Designing a minibinder against a DUF2087 domain-containing protein

An aspartate stands out at this site on the target, a DUF2087 domain-containing protein from Actinomycetes, where its negative charge faces arginines of an 80-residue helical minibinder. All structures and binding effects described here come from computation, and none was measured at the bench.

Target sequence: MTTDHDFKQLVRARMRETGENYTTALMALRDDVAYREAEREQHRIVARWFDDGRLRDMPARRAVRAAVLLEVLSRFEPGRRYREREVTALLSTVYADHAWLRRLLVEHDYLERADGEYWVVTTPPVREGQRLTQETPAWELAWLPRFITRGTR

Starting binder sequence: QQSAAELQAQLKRLKATYNSLIAEFKQLQKIIKASGGKDKDAIARLKKVDRYISLYRIRIRYYHIEIQQAKEREAAAAQQ

The two are predicted to dock like this:
Amino acid sequence: MTTDHDFKQLVRARMRETGENYTTALMALRDDVAYREAEREQHRIVARWFDDGRLRDMPARRAVRAAVLLEVLSRFEPGRRYREREVTALLSTVYADHAWLRRLLVEHDYLERADGEYWVVTTPPVREGQRLTQETPAWELAWLPRFITRGTR
Amino acid sequence: QQSAAELQAQLKRLKATYNSLIAEFKQLQKIIKASGGKDKDAIARLKKVDRYISLYRIRIRYYHIEIQQAKEREAAAAQQ
């Protein structure tokens, strides 16, 4: 269990490692906590909805469904363009209705498509209002920007 | 690859949402205080809003990096 004393010691350790002032280090550690919480939530969803890498069923709740789609998206390479047959081959190892899965990835703004080719979006979708707080998994906010960036380097 | 201008427009929208989250956080704090800490729905909402504030801060930092990289690409292309 982490107390206020223990957390302040983590902040000071980060200050020594990075040269950041206290406020900067504090905010960075709070952001890291939020990331790890989102990661744990995503892990629980993956454990619930996937079995040996295959999707058992498609969740009905929009936030949970989006989290499932993020797990599927993680199997794509950002920056790579895929032919439709390559997308089909990848998705068929995950779920029997791979065409529906592909459409959901496009509809959720995780894949883009043009002229029979698909690719991981190059900019995270902008979510607003109740859609942001009720229908958007924390993992999209925490992970997707970092994932996309891997394809621009 | 999106242009720096496109990324800046998206960042403006992200910052507007971030500011709305901050405003909601402050309002929820007032509601919880007025209830003597008994409004369970407001407490749960505050925790979620606080979490999303932190995640949005991460995303805003991502946009600043991407905008700088886009500006560098555009400057290099203009010199070619």

That aspartate is target D31. The binder's second helix runs past it and across a nonpolar patch formed by target A34, A138, L141 and A142, while its first helix meets a target loop around T123 and V126. Each variant is an edit of the template, the best binder so far, and is compared with it. Only an edit that improves predicted binding is carried forward.

What does D50→S, in the binder's second helix, do?

Prediction: Predicted binding is essentially unchanged. D50 forms a salt bridge with target R30, whereas the neutral serine finds no lasting partner, so the bridge appears dispensable.

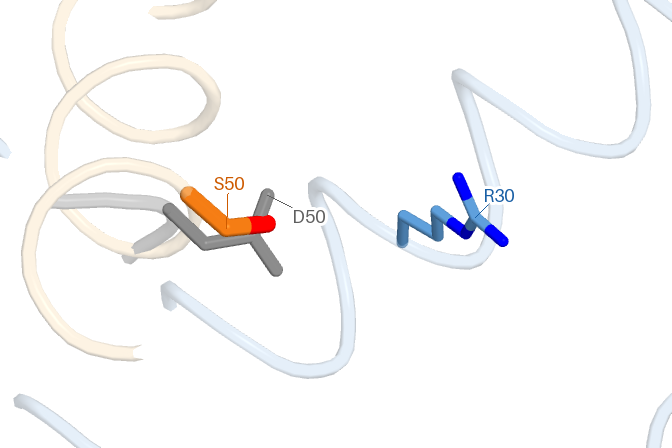
D50→S beside target R30, with the old side chain in gray, the new one in orange and the target in blue. Only one of the repeated predictions is pictured each time, with dashes for its possible hydrogen bonds; the text counts only contacts that most of the models share.

How does S54→A, a turn along the helix, fare?

Prediction: The variant scores about level with the template. S54 only grazes target R30, D31 and A34. Alanine settles against D31, but this small contact brings no clear gain.

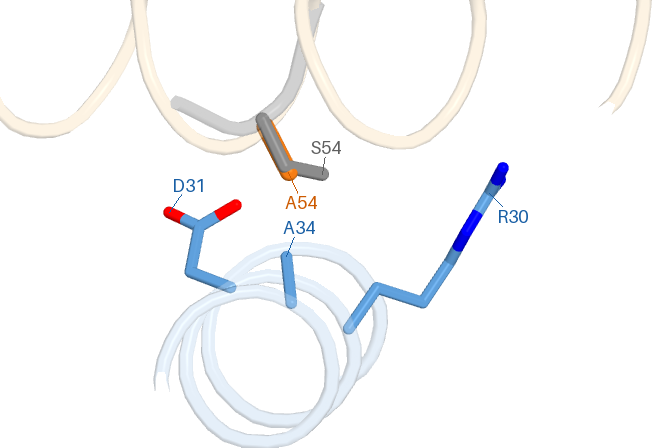
S54→A with target R30, D31 and A34.

What follows from Y56→Q, which exchanges an aromatic ring for an amide?

Prediction: The edit is predicted to boost binding greatly, and the variant becomes the template. Y56 hydrogen-bonds to the backbone of target R127 and rests on L132 and L141, while glutamine only brushes those leucines. Elsewhere, binder Q10 reaches target V126, binder R13 forms a salt bridge with target E128, and binder R59 meets target L141. The bulky ring may have kept other parts of the binder from seating well.

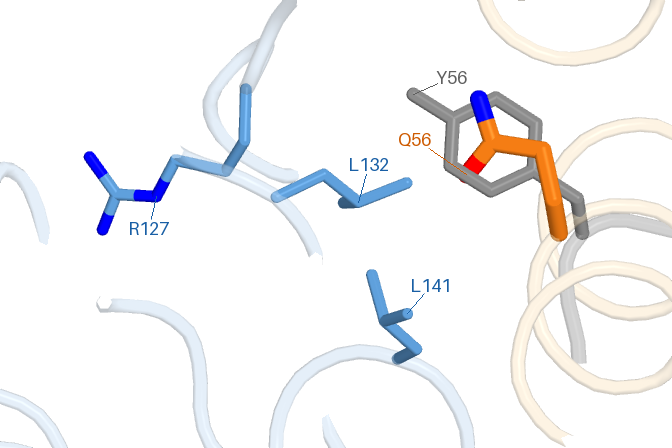
Y56→Q with target R127, L132 and L141.

What is the effect of E66→F, farther along the second helix?

Prediction: Predicted binding is improved, and F66 joins the template. Glutamate has no steady partner here, but phenylalanine lies against target P124, P145, I148 and T149. Covering this largely nonpolar surface is the likely benefit. Binder S54 and Q69 also gain hydrogen bonds, to target D31 and T152 respectively.

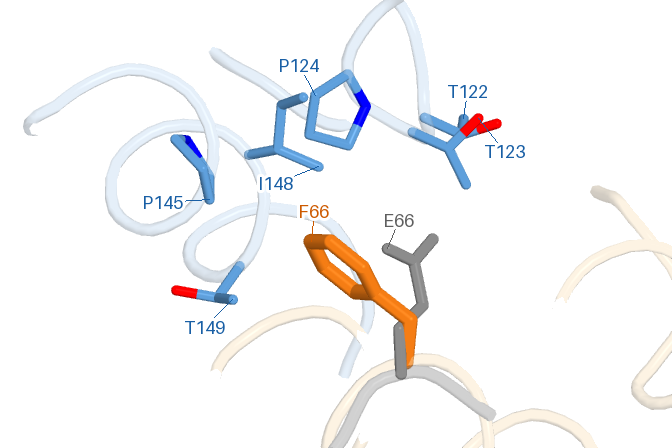
E66→F with target P124, P145, I148 and T149.

How does the nonpolar patch respond to L55→F?

Prediction: The variant is a poorer predicted binder, so leucine stays. L55 sits among target A34, A138, L141 and A142. Phenylalanine keeps these neighbors and adds A38, yet hydrogen bonds are lost from binder R45 to target T133 and from binder Y52 to the target A138 backbone. The ring may be too large to fit without disturbing its surroundings.

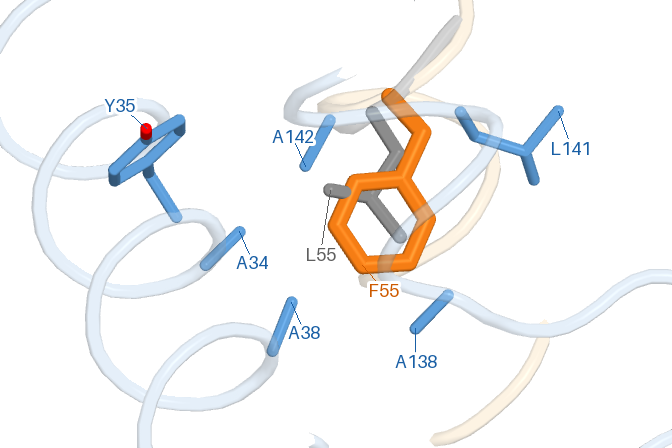
L55→F with target A34, A38, A138, L141 and A142.

And L55→P at the same position?

Prediction: Predicted binding is about the same, and the template keeps L55. Proline still touches target A34, A138 and L141, while binder I58 takes over the contact with target A142. Although proline often strains a helix, its compact nonpolar ring seems acceptable here.

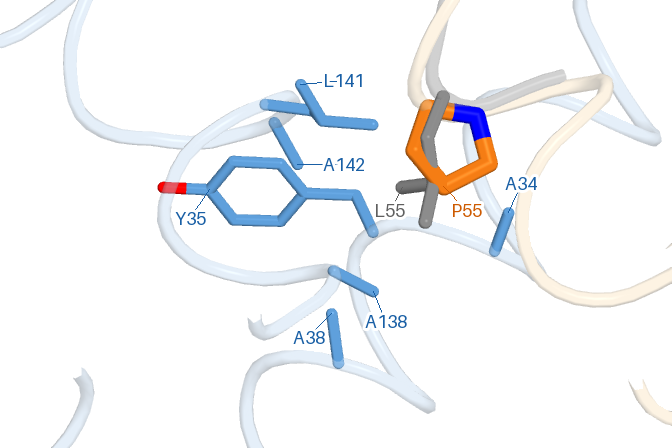
L55→P with target A34, A138, L141 and A142.

What happens when Y63→F removes a hydroxyl from the second helix?

Prediction: The variant scores alongside the template. Y63 leans on target P124 and hydrogen-bonds to its backbone. Phenylalanine gives up that bond and lies against T123 and P124, suggesting that the hydroxyl adds little overall.

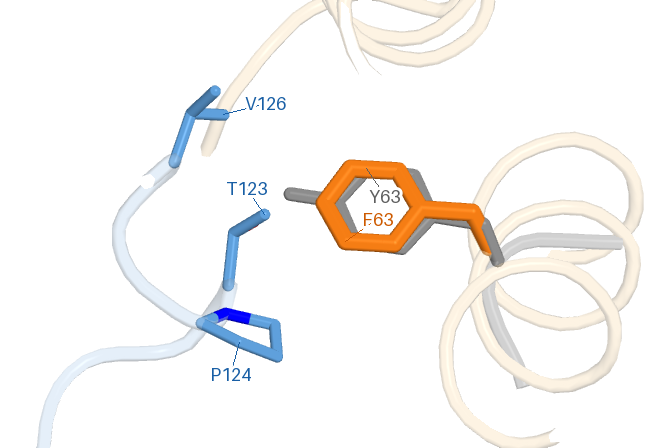
Y63→F with target T123, P124 and V126.

What does R51→M do opposite the target's glutamates?

Prediction: Predicted binding holds steady. R51, on the second helix, forms salt bridges with target E37 and E41, whereas methionine rests against E37 and A38. The uncharged contact may compensate, or the bridges may be worth little.

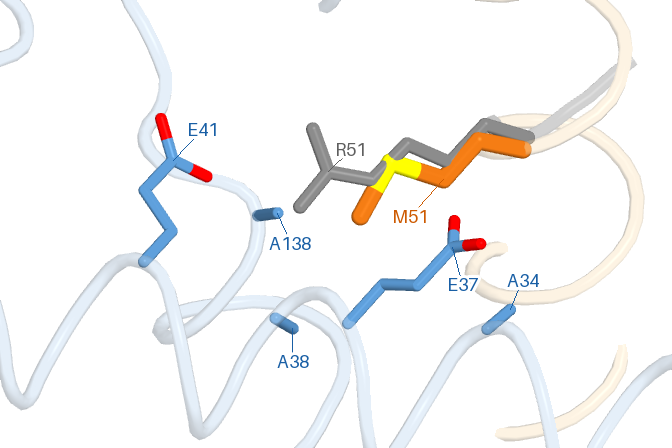
R51→M with target E37, A38 and E41.

How does R51→K, which keeps the positive charge, compare?

Prediction: It is an about equally good predicted binder. Lysine retains the salt bridge to target E41 but not the one to E37, so arginine's broader charged group seems unnecessary.

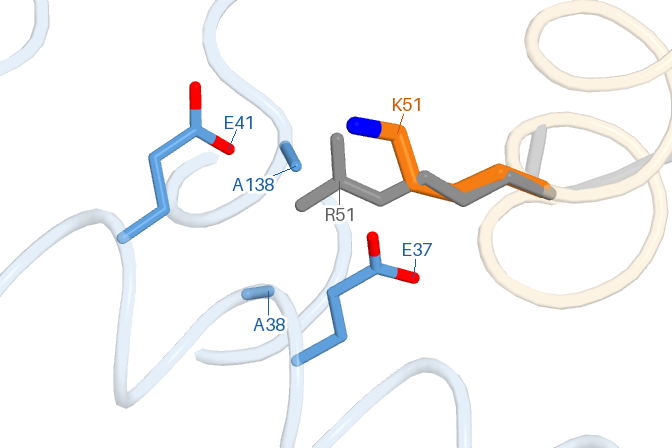
R51→K with target E37 and E41.

What comes of Q69→E, toward the end of the second helix?

Prediction: There is no clear change in predicted binding. Q69 hydrogen-bonds to target T152, which glutamate hardly reaches. This bond at the rim of the interface probably contributes little.

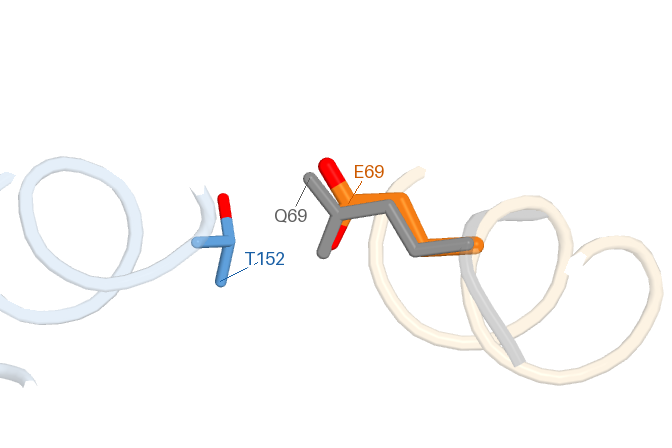
Q69→E with target T152.

How does Y52→N, another exchange of a ring for an amide, turn out?

Prediction: The edit is predicted to diminish binding and is dropped. From the second helix, Y52 contacts target L132, T133, A138 and L141 and hydrogen-bonds to the backbone of T136 and A138. Asparagine holds none of these, and binder R45 and K48 lose their hydrogen bonds to target T133. Tyrosine seems to anchor this region by combining a broad ring with a polar tip.

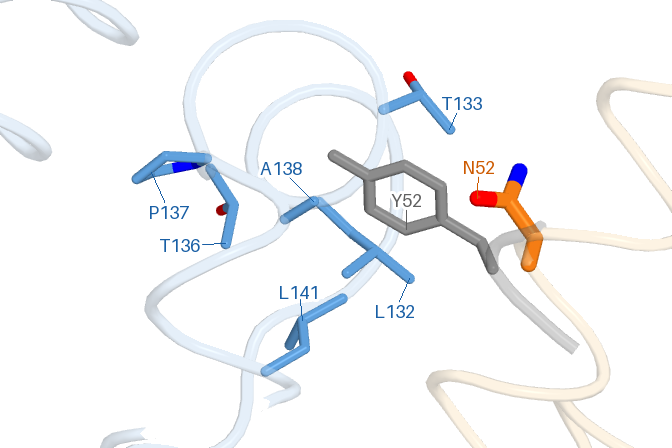
Y52→N with target L132, T133, T136, A138 and L141.

What about Y63→Q, beside the target loop?

Prediction: This variant scores above the template and replaces it. Glutamine gives up tyrosine's contacts with target P124 and only skims T123. Binder R59 now lies against target P124, and its hydrogen bond moves from the backbone of P125 to that of P124. Since phenylalanine makes no difference here, removing the ring is probably what helps, perhaps by making room for R59.

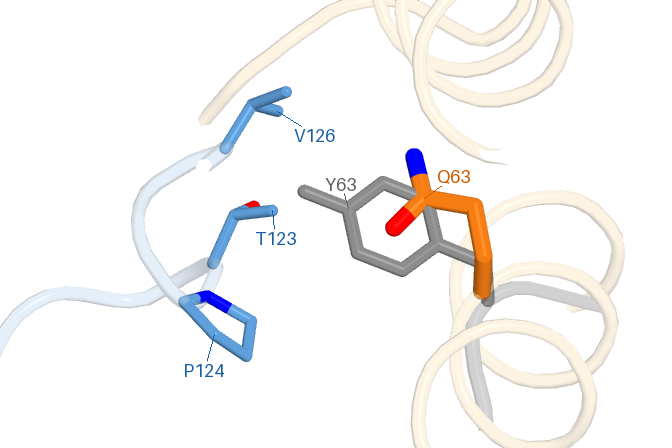
Y63→Q with target T123, P124 and V126.

What results from L55→D?

Prediction: Predicted binding is sharply reduced, and leucine remains. Of leucine's target neighbors, A34, A138, L141 and A142, aspartate keeps only L141. The binder shifts on the target, and its R45 loses hold of target T133. The likely cause is the cost of taking a charged group out of water and placing it among nonpolar side chains.

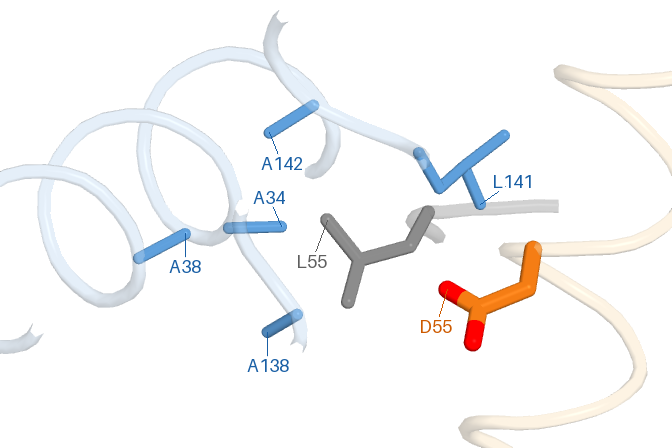
L55→D with target A34, A138, L141 and A142.

Does S54→N alter the picture?

Prediction: The variant scores much like the template. Serine now touches and hydrogen-bonds to target D31, while asparagine leans on target R30 instead. Together with the alanine result, this suggests a tolerant position.

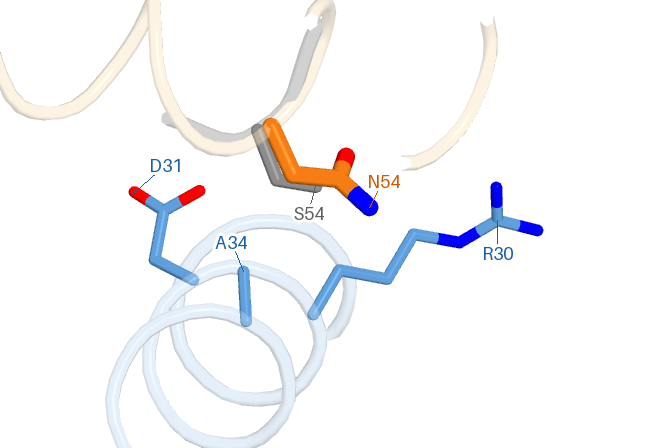
S54→N with target R30, D31 and A34.

Where does H64→R, on the second helix, leave the design?

Prediction: Predicted binding is effectively unchanged. Neither histidine nor arginine makes lasting contact with the target, which fits the neutral result.

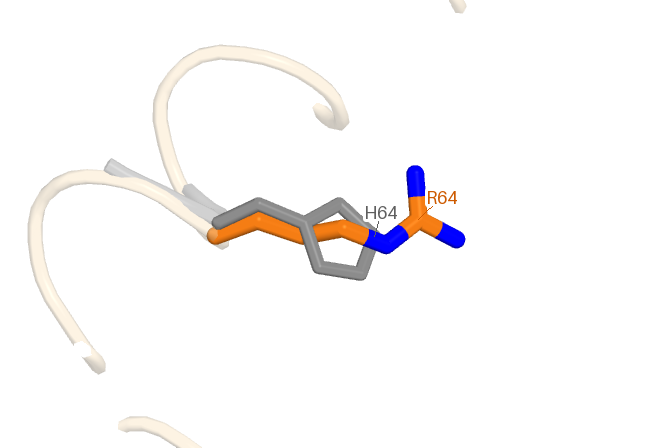
H64→R, with no target residue near enough to be drawn.

What if R51→N both shortens the side chain and removes its charge?

Prediction: The variant is a comparable predicted binder. Arginine's salt bridges to target E37 and E41 disappear, and asparagine scarcely meets target A34. With so little replacing them, the bridges look expendable, perhaps because water competes well for these charges.

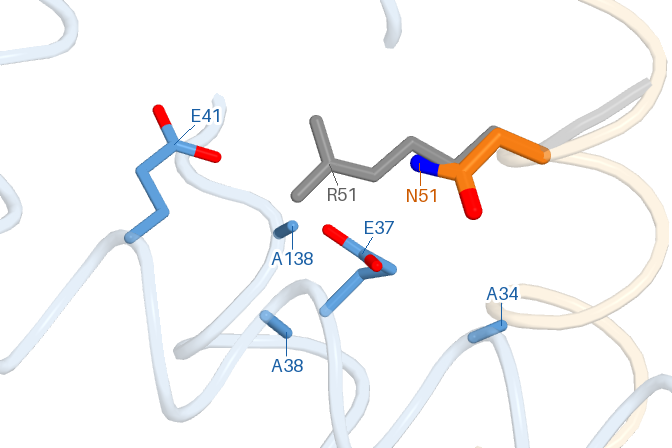
R51→N with target A34, E37 and E41.

How does R59→M, in the second helix, perform?

Prediction: It scores on a par with the template. Methionine loses arginine's hydrogen bond to the target P124 backbone, but stays against P124 and L141 and adds P145. A long, flexible side chain seems sufficient, with or without charge.

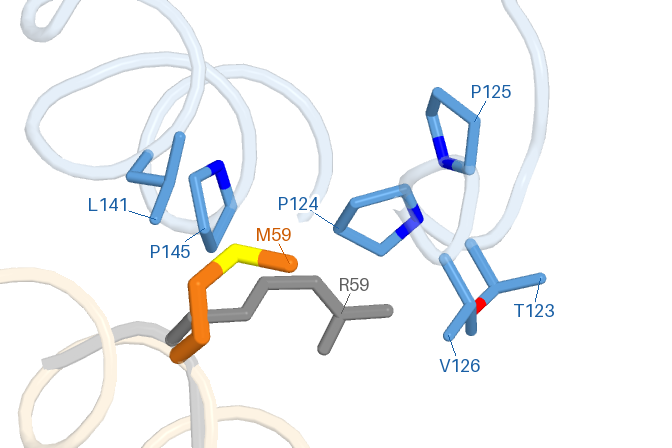
R59→M with target P124, L141 and P145.

What does Q10→I do in the first helix?

Prediction: Predicted binding stays about the same. Both side chains rest on target V126, and the more hydrophobic isoleucine finds no new partner, so Q10 remains.

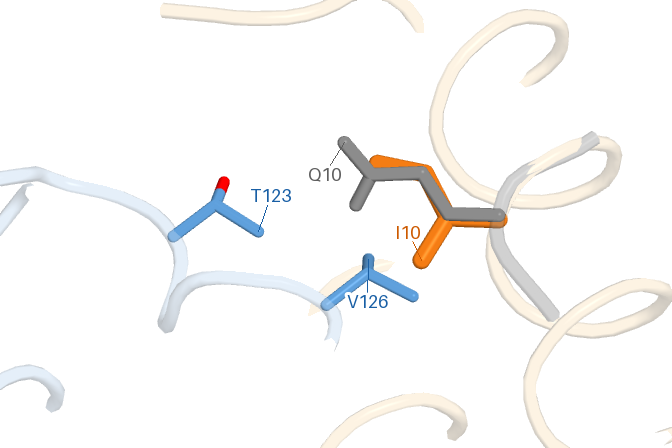
Q10→I with target T123 and V126.

The best design overall carries Y56→Q + Y63→Q + E66→F. It is a far better predicted binder than the starting design, and its interface is modelled with confidence.

Final binder sequence: QQSAAELQAQLKRLKATYNSLIAEFKQLQKIIKASGGKDKDAIARLKKVDRYISLQRIRIRYQHIFIQQAKEREAAAAQQ

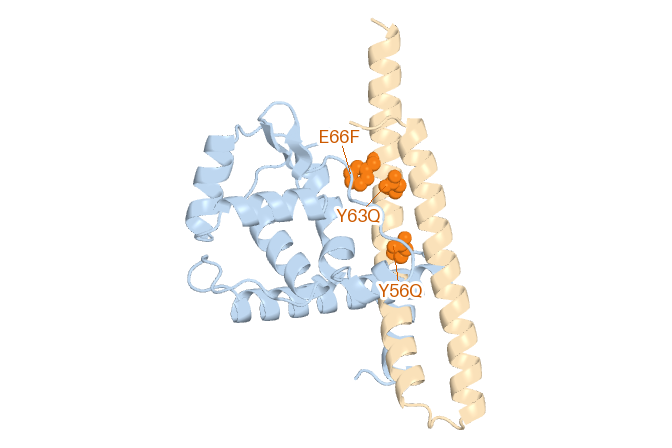
The final complex, with the target in pale blue, the binder in pale orange and the side chains from Y56→Q + Y63→Q + E66→F as orange spheres.

The predictions favor a binder whose second helix covers the target's nonpolar surfaces with well-sized side chains. Position 52 suits tyrosine, which reaches target L132, L141 and the nearby backbone. Position 55 suits a modest nonpolar residue such as leucine, with proline tolerated, and position 66 suits phenylalanine, against target P124, P145, I148 and T149. At binder positions 56 and 63, glutamine is preferred to tyrosine even though it touches the target less, apparently because neighboring residues then fit better.

Binder R57 and R61 pair with target D31 in both the starting and final models, but no variant tests their importance. Binder positions 10, 50, 51, 54, 59, 64 and 69 accept the substitutions tried, often despite losing a salt bridge or hydrogen bond. What the predictions advise against is a negative charge or a large aromatic ring at 55, a short polar replacement at 52, and tyrosine's bulk at 56 and 63.